Client: The target is a DUF3870 domain-containing protein from Bacillales.

Target sequence: MGLVTTAFLAGHGKLPVGSAAKTAFDTLAVVVEIETRRGVILKAECTLATQLGRDFVCGLLRGWSLDDGVEPMIQQVKLHYHGAAKAAIIAALKDLEAEYARQVDA

Starting minibinder sequence: SEEELAQAAIGKIKSLDNTDELLAYYVEMLVVFEKSEKYQDQLNKAAKKSFVKIVKAQGGDPIEAKRTFNQRSRALKEKADAARQ

Predicted structure:
Amino acid sequence: MGLVTTAFLAGHGKLPVGSAAKTAFDTLAVVVEIETRRGVILKAECTLATQLGRDFVCGLLRGWSLDDGVEPMIQQVKLHYHGAAKAAIIAALKDLEAEYARQVDA
Amino acid sequence: SEEELAQAAIGKIKSLDNTDELLAYYVEMLVVFEKSEKYQDQLNKAAKKSFVKIVKAQGGDPIEAKRTFNQRSRALKEKADAARQ
Repeated sequence: MGLVTTAFLAGHGKLPVGSAAKTAFDTLAVVVEIETRRGVILKAECTLATQLGRDFVCGLLRGWSLDDGVEPMIQQVKLHYHGAAKAAIIAALKDLEAEYARQVDA
Repeated sequence: SEEELAQAAIGKIKSLDNTDELLAYYVEMLVVFEKSEKYQDQLNKAAKKSFVKIVKAQGGDPIEAKRTFNQRSRALKEKADAARQ
């Protein structure tokens, strides 16, 4: 009996040119550790420049299941995150959903 | 049989009308069926549905209830597993 099996997944979205968000790269990554049987996000992080932004986004994602799709998380971002990276975070979530689907199919 | 026990557990899950009692019973049944992923999945589906129904009846958001169920049931299961070591 393995008590919990977990996996790492990532999704990426492009940041606008000249964004106030940190732009060491022109992409934003959202990374998650999931519980693999039900796709529940246990931990999340993203490549925003501030710890406050990273922690805030993590709090919007933790506890949702990728088996239910990313739309609930997209709604949380639309409702609560008003930074310049909003569109990039949403794109990263859609990319994360596609990556999750590939891993389920593998 | 194990199937009869699982269906009885699902029946009790459907009859509970308190989220704390539902979560406690659900986690207890996960322990009972720890060697059967099939029945664990059936129990999860029934418990999540019942949890959402109870929250919705109390005026809560059914979408947020799914998240709450995932977080609370996992925390309670981890506590139960730690106590069994």

Consultant: All the structures and outcomes here are model predictions, untested by experiment.

Client: The first design changes the binder by Arg67→Lys. The arginine hydrogen-bonds to the target backbone at Gly59 and Arg62 and rests against its Gly63 and Trp64. What happens?

Consultant: It is predicted to bind worse, with no reliable placement on the target. Lysine keeps the charge, but probably cannot match the hydrogen bonding of arginine's broad guanidinium group. The starting sequence remains our template, the best design so far.

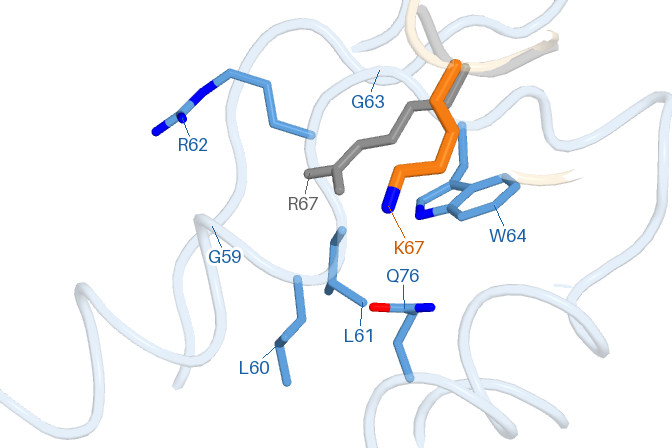
Arg67→Lys laid onto the template's pose, with the old side chain gray, the new one orange, and target residues including Gly59, Arg62 and Trp64 blue. Dashes in these pictures mark polar contacts in a single prediction; a bond that most other predictions lack is treated as absent in the text.

Client: What about Glu37→Gln/Asp81→Leu? Binder Glu37 touches target Arg37, while binder Asp81 has no steady partner.

Consultant: This ranks lower, and its binding geometry is uncertain. Removing a negative charge beside an arginine may hurt, but the pair doesn't separate the two changes.

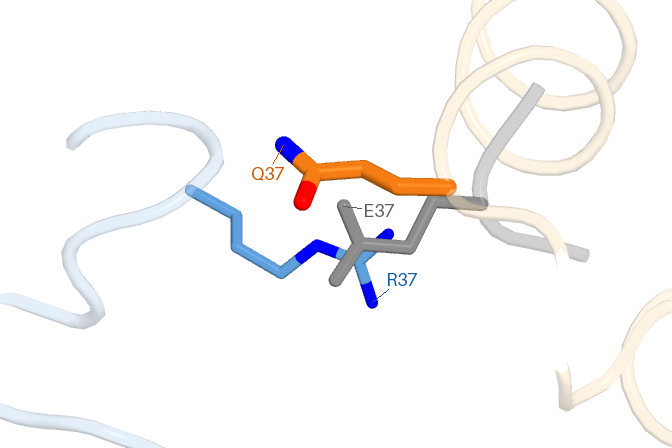
Glu37→Gln beside target Arg37.

Client: And Glu34→Met? This binder loop residue only grazes target Met1.

Consultant: It is a poorer predicted binder, without a dependable pose. So faint an original contact doesn't explain the loss.

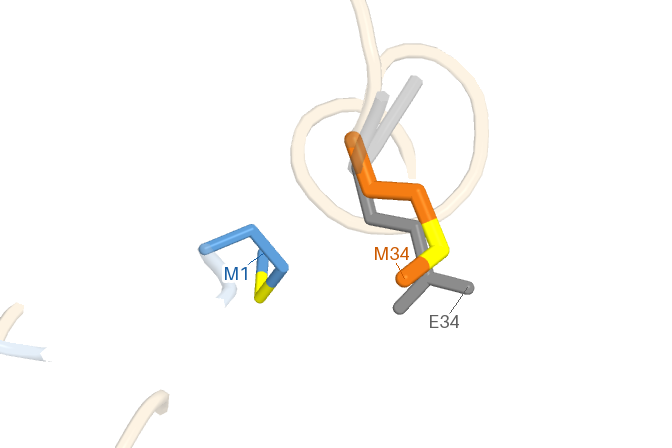
Glu34→Met near target Met1.

Client: Next is Asn44→His/Arg67→Asp. Binder Asn44, on helix 3, hydrogen-bonds to target Arg38, and binder Arg67, on helix 4, holds the target backbone.

Consultant: The design is predicted to bind more weakly, and no clear complex emerges. Aspartate is short and cannot donate arginine's hydrogen bonds, a plausible cause, though the histidine may contribute.

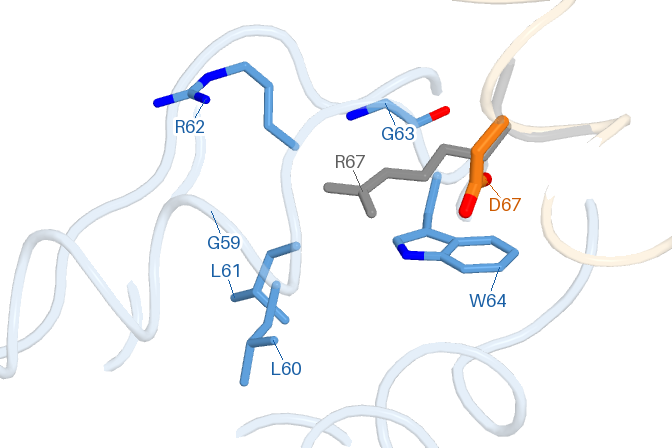
Arg67→Asp laid onto the template's pose, by target residues Gly59 through Trp64.

Client: How does Ile63→Phe fare? The isoleucine, on helix 4, sits against target Trp64 and Pro72.

Consultant: It ranks lower. The new contacts are uncertain, but a rigid aromatic ring may fit this spot poorly despite being hydrophobic.

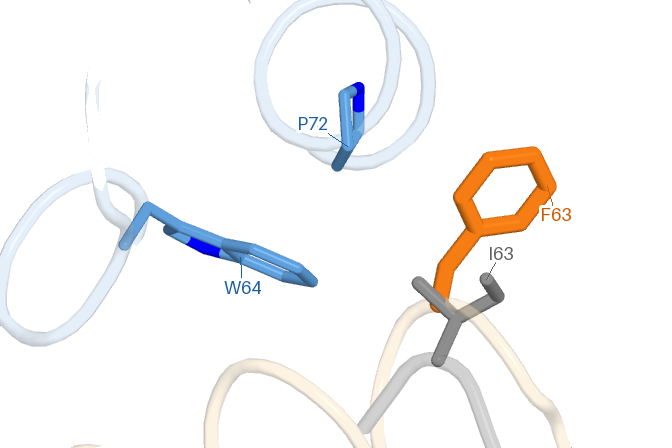
Ile63→Phe with target Trp64 and Pro72.

Client: What does Glu37→Asp do, shortening the helix 3 acid that touches target Arg37?

Consultant: Predicted binding is about the same, so the template stays. Aspartate keeps the contact and forms a salt bridge with that arginine, suggesting that either acid serves.

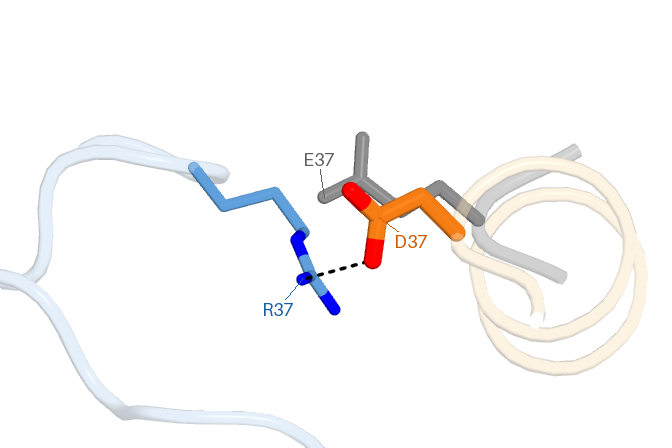
Glu37→Asp next to target Arg37.

Client: Now take Glu64→Met/Arg67→Lys. Binder Glu64 lies against target Trp64 and hydrogen-bonds to target Gln76, while binder Arg67 bonds to the backbone nearby.

Consultant: It ranks about level with the template and isn't kept. Methionine touches target Trp64 and Gln76, and lysine bonds to the target backbone at Gly59 but not Arg62. Since lysine alone ranks lower, methionine may be compensating.

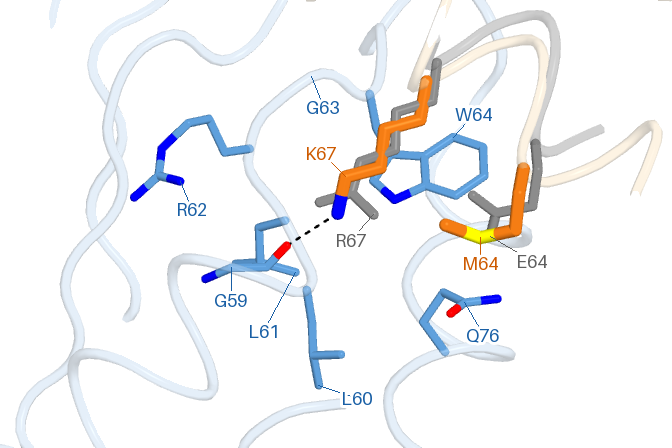
Glu64→Met/Arg67→Lys with target residues including Gly59, Arg62, Trp64 and Gln76.

Client: And Asp41→Ser? This helix 3 aspartate forms salt bridges with target Arg37 and Arg38.

Consultant: The result is a poorer predicted binder that cannot be placed with confidence. A small, neutral serine presumably cannot replace the attraction to those arginines.

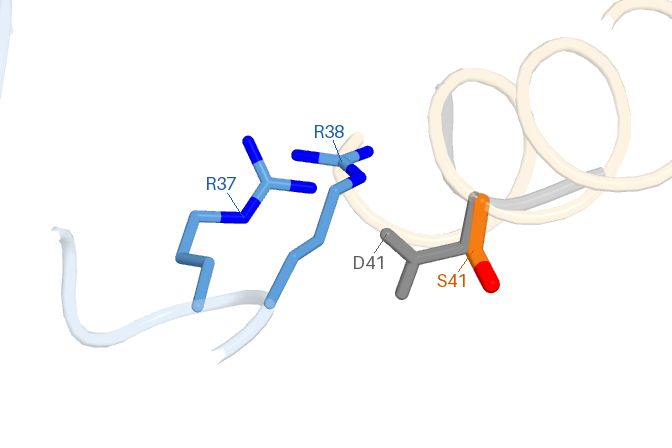
Asp41→Ser laid onto the template's pose, near target Arg37 and Arg38.

Client: What about Glu37→Gln alone, at the contact with target Arg37?

Consultant: It is predicted to bind worse, with no settled pose. Glutamine is about glutamate's size but neutral, whereas the shorter aspartate is tolerated, so charge seems to matter more than length.

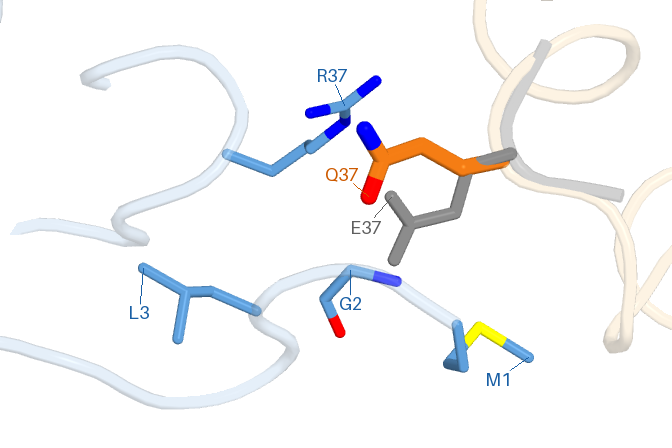
Glu37→Gln with target Arg37 and Met1 through Leu3.

Client: And Glu64→Met alone, replacing the glutamate that meets target Trp64 and Gln76?

Consultant: This is predicted to bind more tightly and becomes the template. The hydrogen bond to target Gln76 goes, but methionine stays against target Trp64. A flexible, nonpolar chain probably suits that ring better than a charged one.

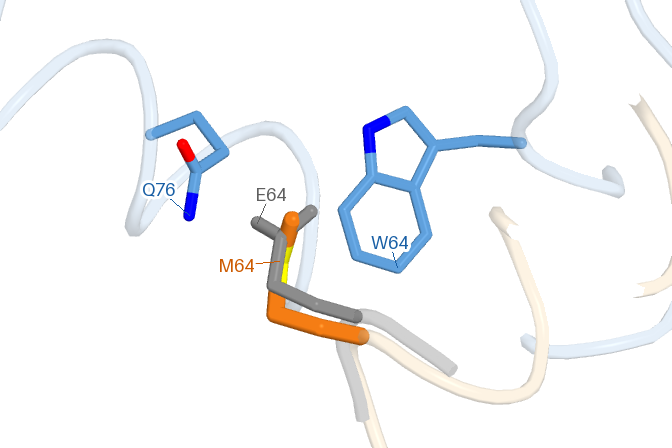
Glu64→Met with target Trp64 and Gln76.

Client: From there, what does Ile63→Val/Arg67→Ala do? The isoleucine touches target Trp64 and Pro72, and the arginine bonds to the target backbone.

Consultant: It ranks far lower, and its placement is unreliable. Alanine has no side-chain hydrogen bonds to offer and valine has less surface to bury, so either or both could be responsible.

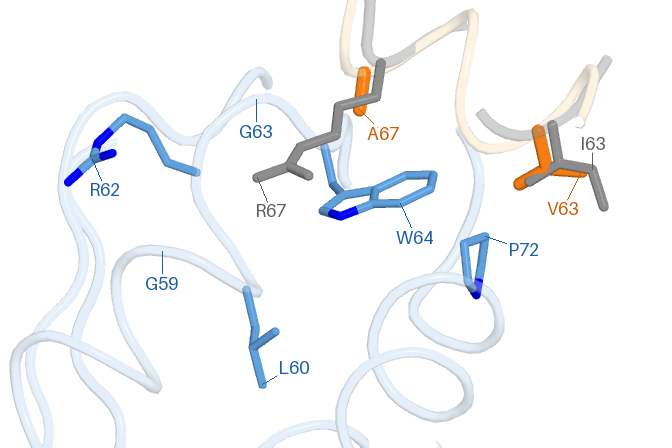
Ile63→Val/Arg67→Ala with target residues including Gly59, Arg62, Trp64 and Pro72.

Client: Consider Lys14→Glu/Glu28→Lys, on binder helices 1 and 2. Neither original residue steadily contacts the target.

Consultant: That design is predicted to bind far more weakly, with no trustworthy pose. Interface contacts don't explain it. The charge reversals might disturb the binder's own fold, but that is conjecture.

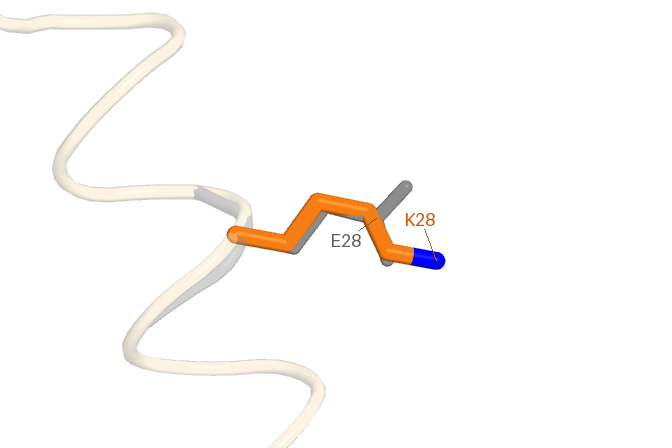
Glu28→Lys laid onto the template's pose, with no target residue close enough to draw.

Client: How about Lys77→Ile? This helix 4 lysine also lacks a steady target contact.

Consultant: It is a far better predicted binder and becomes the template. Isoleucine meets target Leu3, as does binder Asp81, and binder Ser73 hydrogen-bonds to target Arg38. Covering the leucine with a nonpolar side chain plausibly outweighs the losses, which include binder Asp41's salt bridge to target Arg38.

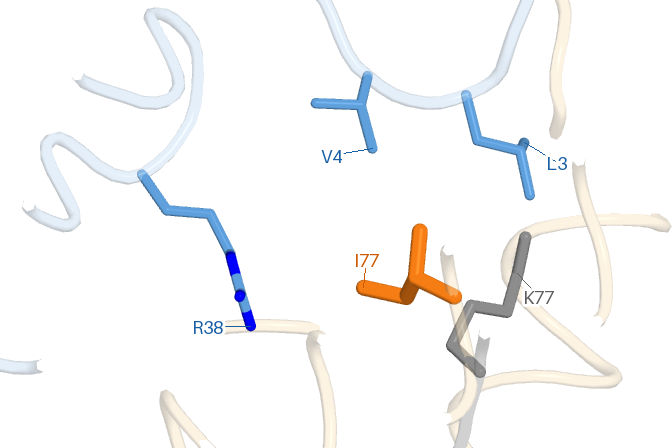
Lys77→Ile with target Leu3, Val4 and Arg38.

Client: Next is Glu37→Asp/Asp81→Ile. Binder Glu37 now forms a salt bridge with target Arg37. Binder Asp81 touches target Gly2 and Leu3, bonding to the latter's backbone.

Consultant: This ranks higher, and both changes enter the template. The salt bridge survives, isoleucine contacts target Val4, and binder Leu30 and Arg74 reach target Leu3. Glu37→Asp makes little difference in the starting design, which points to the added hydrophobic contact, although Asp81→Ile is not tested alone.

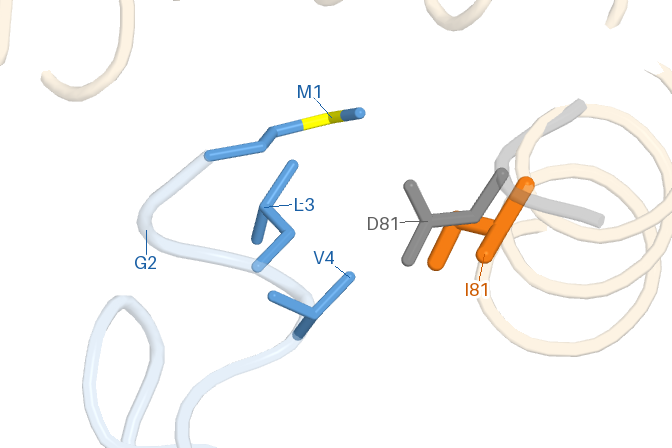
Asp81→Ile beside target residues Met1 through Val4.

Client: What of Met64→Phe/Arg84→Lys? The methionine rests on target Trp64, and the arginine, in a binder loop, touches target Met1.

Consultant: It is predicted to bind much worse. Phenylalanine contacts target Trp64 and Gln76, but lysine hardly reaches target Met1, and binder Lys48 loses its salt bridge to target Asp68. The bulkier ring may shift the binder, though either change could be at fault.

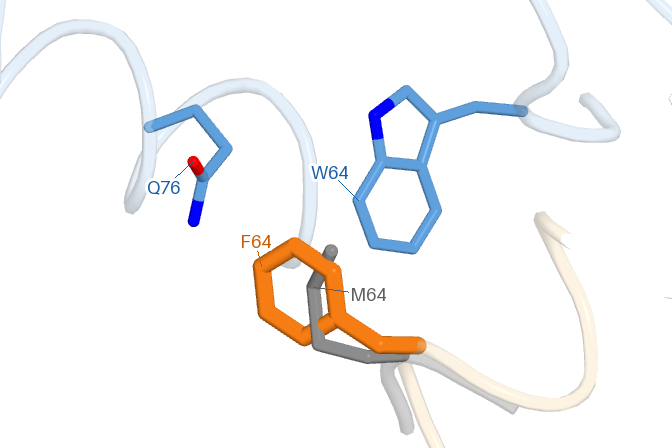
Met64→Phe with target Trp64 and Gln76.

Client: And Lys48→Arg/Arg67→Met? The helix 3 lysine pairs with target Asp68, and binder Arg67 bonds to the target backbone at Gly59 and Arg62.

Consultant: The pair ranks far lower. Binder Arg48 keeps the salt bridge, while methionine lies against target Gly63 and Trp64 without the backbone bonds. Their loss is the likelier cause, though it isn't isolated here.

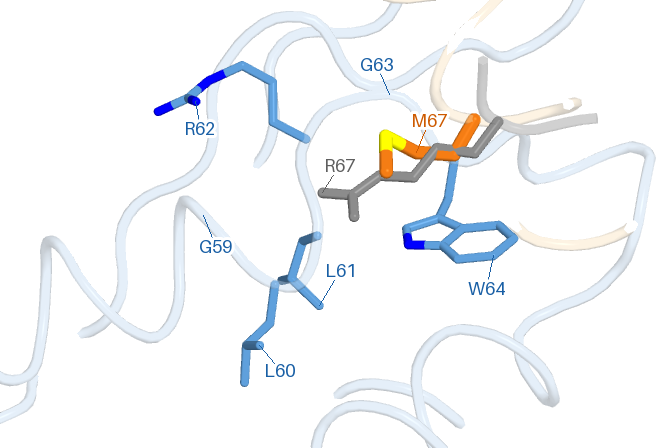
Arg67→Met along target residues Gly59 through Trp64.

Client: What happens with Arg67→Tyr alone, at that same stretch of target backbone?

Consultant: It gives a much poorer predicted binder. Tyrosine also touches target Gly63 and Trp64 without the backbone bonds, and binder Asp41 loses its salt bridge to target Arg37. Filling the space is apparently not enough.

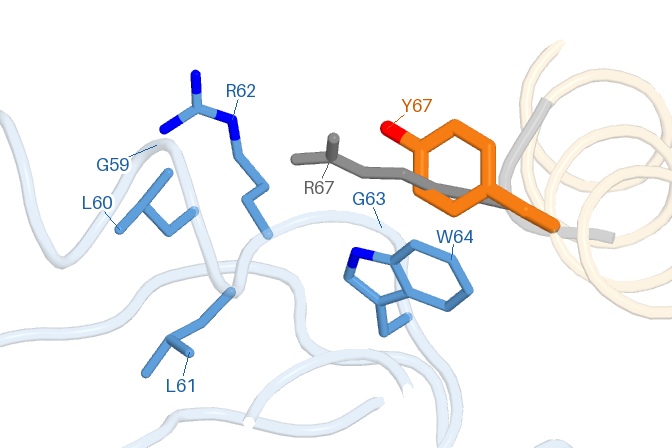
Arg67→Tyr along target residues Gly59 through Trp64.

Client: Then Arg74→Pro/Arg84→Lys? Binder Arg74 bonds to target Leu3's backbone, pairs with target Glu35 and touches target Leu42. Binder Arg84 meets target Met1.

Consultant: This is predicted to bind far more weakly. Proline keeps only the contact with target Leu42, and lysine has no steady partner. Proline removes polar interactions and may distort helix 4, but Arg84→Lys appears in another large loss too, so it may share the blame.

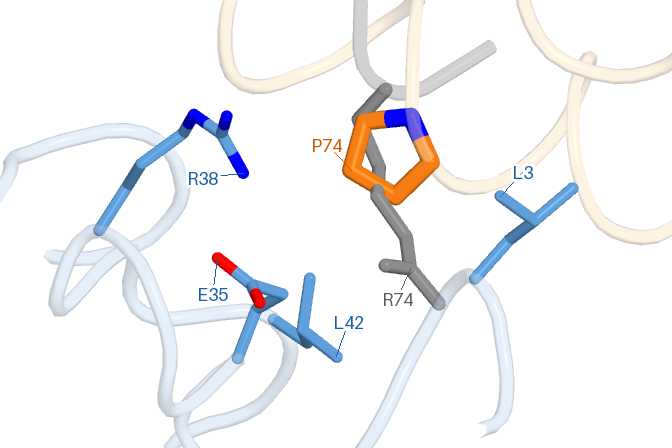
Arg74→Pro with target Leu3, Glu35, Arg38 and Leu42.

Client: How does Gln40→Ile/Ile77→Val do? Both original residues touch target Leu3, from binder helices 3 and 4 respectively.

Consultant: It is predicted to bind better, and both changes are kept. Both new side chains touch target Leu3, and binder Ile40 also reaches target Arg37. A more nonpolar surface around the leucine may help, but neither change can take the credit alone.

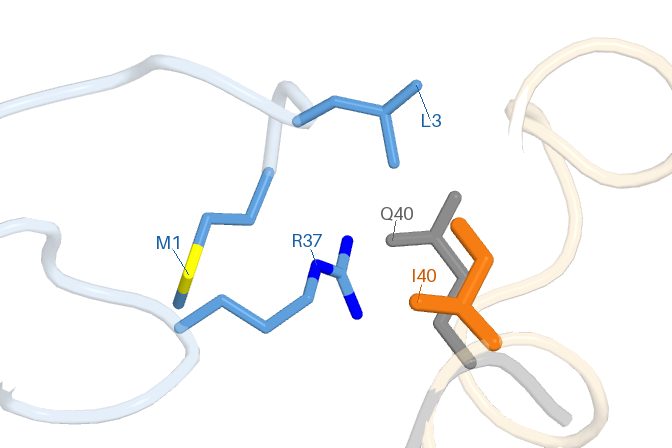
Gln40→Ile with target Met1, Leu3 and Arg37.

Client: Which design is best overall?

Consultant: That latest one, carrying Glu37→Asp/Gln40→Ile/Glu64→Met/Lys77→Val/Asp81→Ile. It ranks far higher than the start, and its interface is predicted with confidence.

Its sequence: SEEELAQAAIGKIKSLDNTDELLAYYVEMLVVFEKSDKYIDQLNKAAKKSFVKIVKAQGGDPIMAKRTFNQRSRALVEKAIAARQ

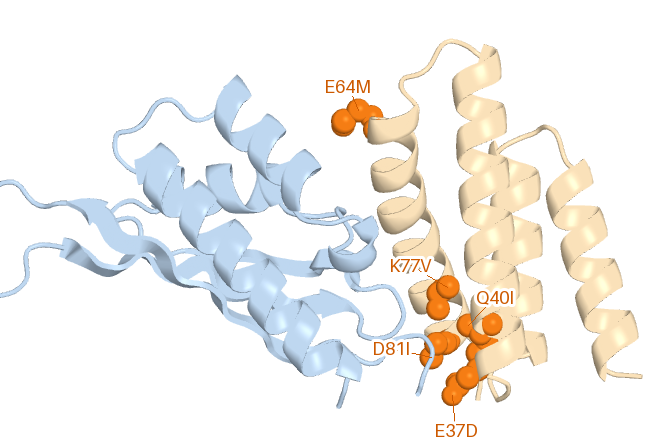
The whole final complex, with the target pale blue, the binder pale orange and side chains that differ from the start as orange spheres.

Client: So what does this target want from a binder?

Consultant: The predictions favor nonpolar side chains at two patches. Target Leu3 is met by binder Leu30, Ile40 and Val77, with Ile77 also serving. Binder Ile81 may help nearby, though it has no steady contact in the final complex. Target Trp64 is met by binder Ile63 and Met64.

Around those patches, they favor specific polar partners. Binder Arg67 bonds to the target backbone, and no design replacing it ranks higher than its template. Acids at binder positions 37 and 41 complement target Arg37, while binder Arg74 and Lys48 pair with target Glu35 and Asp68, respectively.

In the binder, the predictions argue against replacing Arg67, neutralizing positions 37 or 41, and putting phenylalanine at 63 or methionine at 34. Phenylalanine at 64, proline at 74, lysine at 84 and charge reversals at 14 and 28 also look unfavorable, though that evidence comes only from paired changes.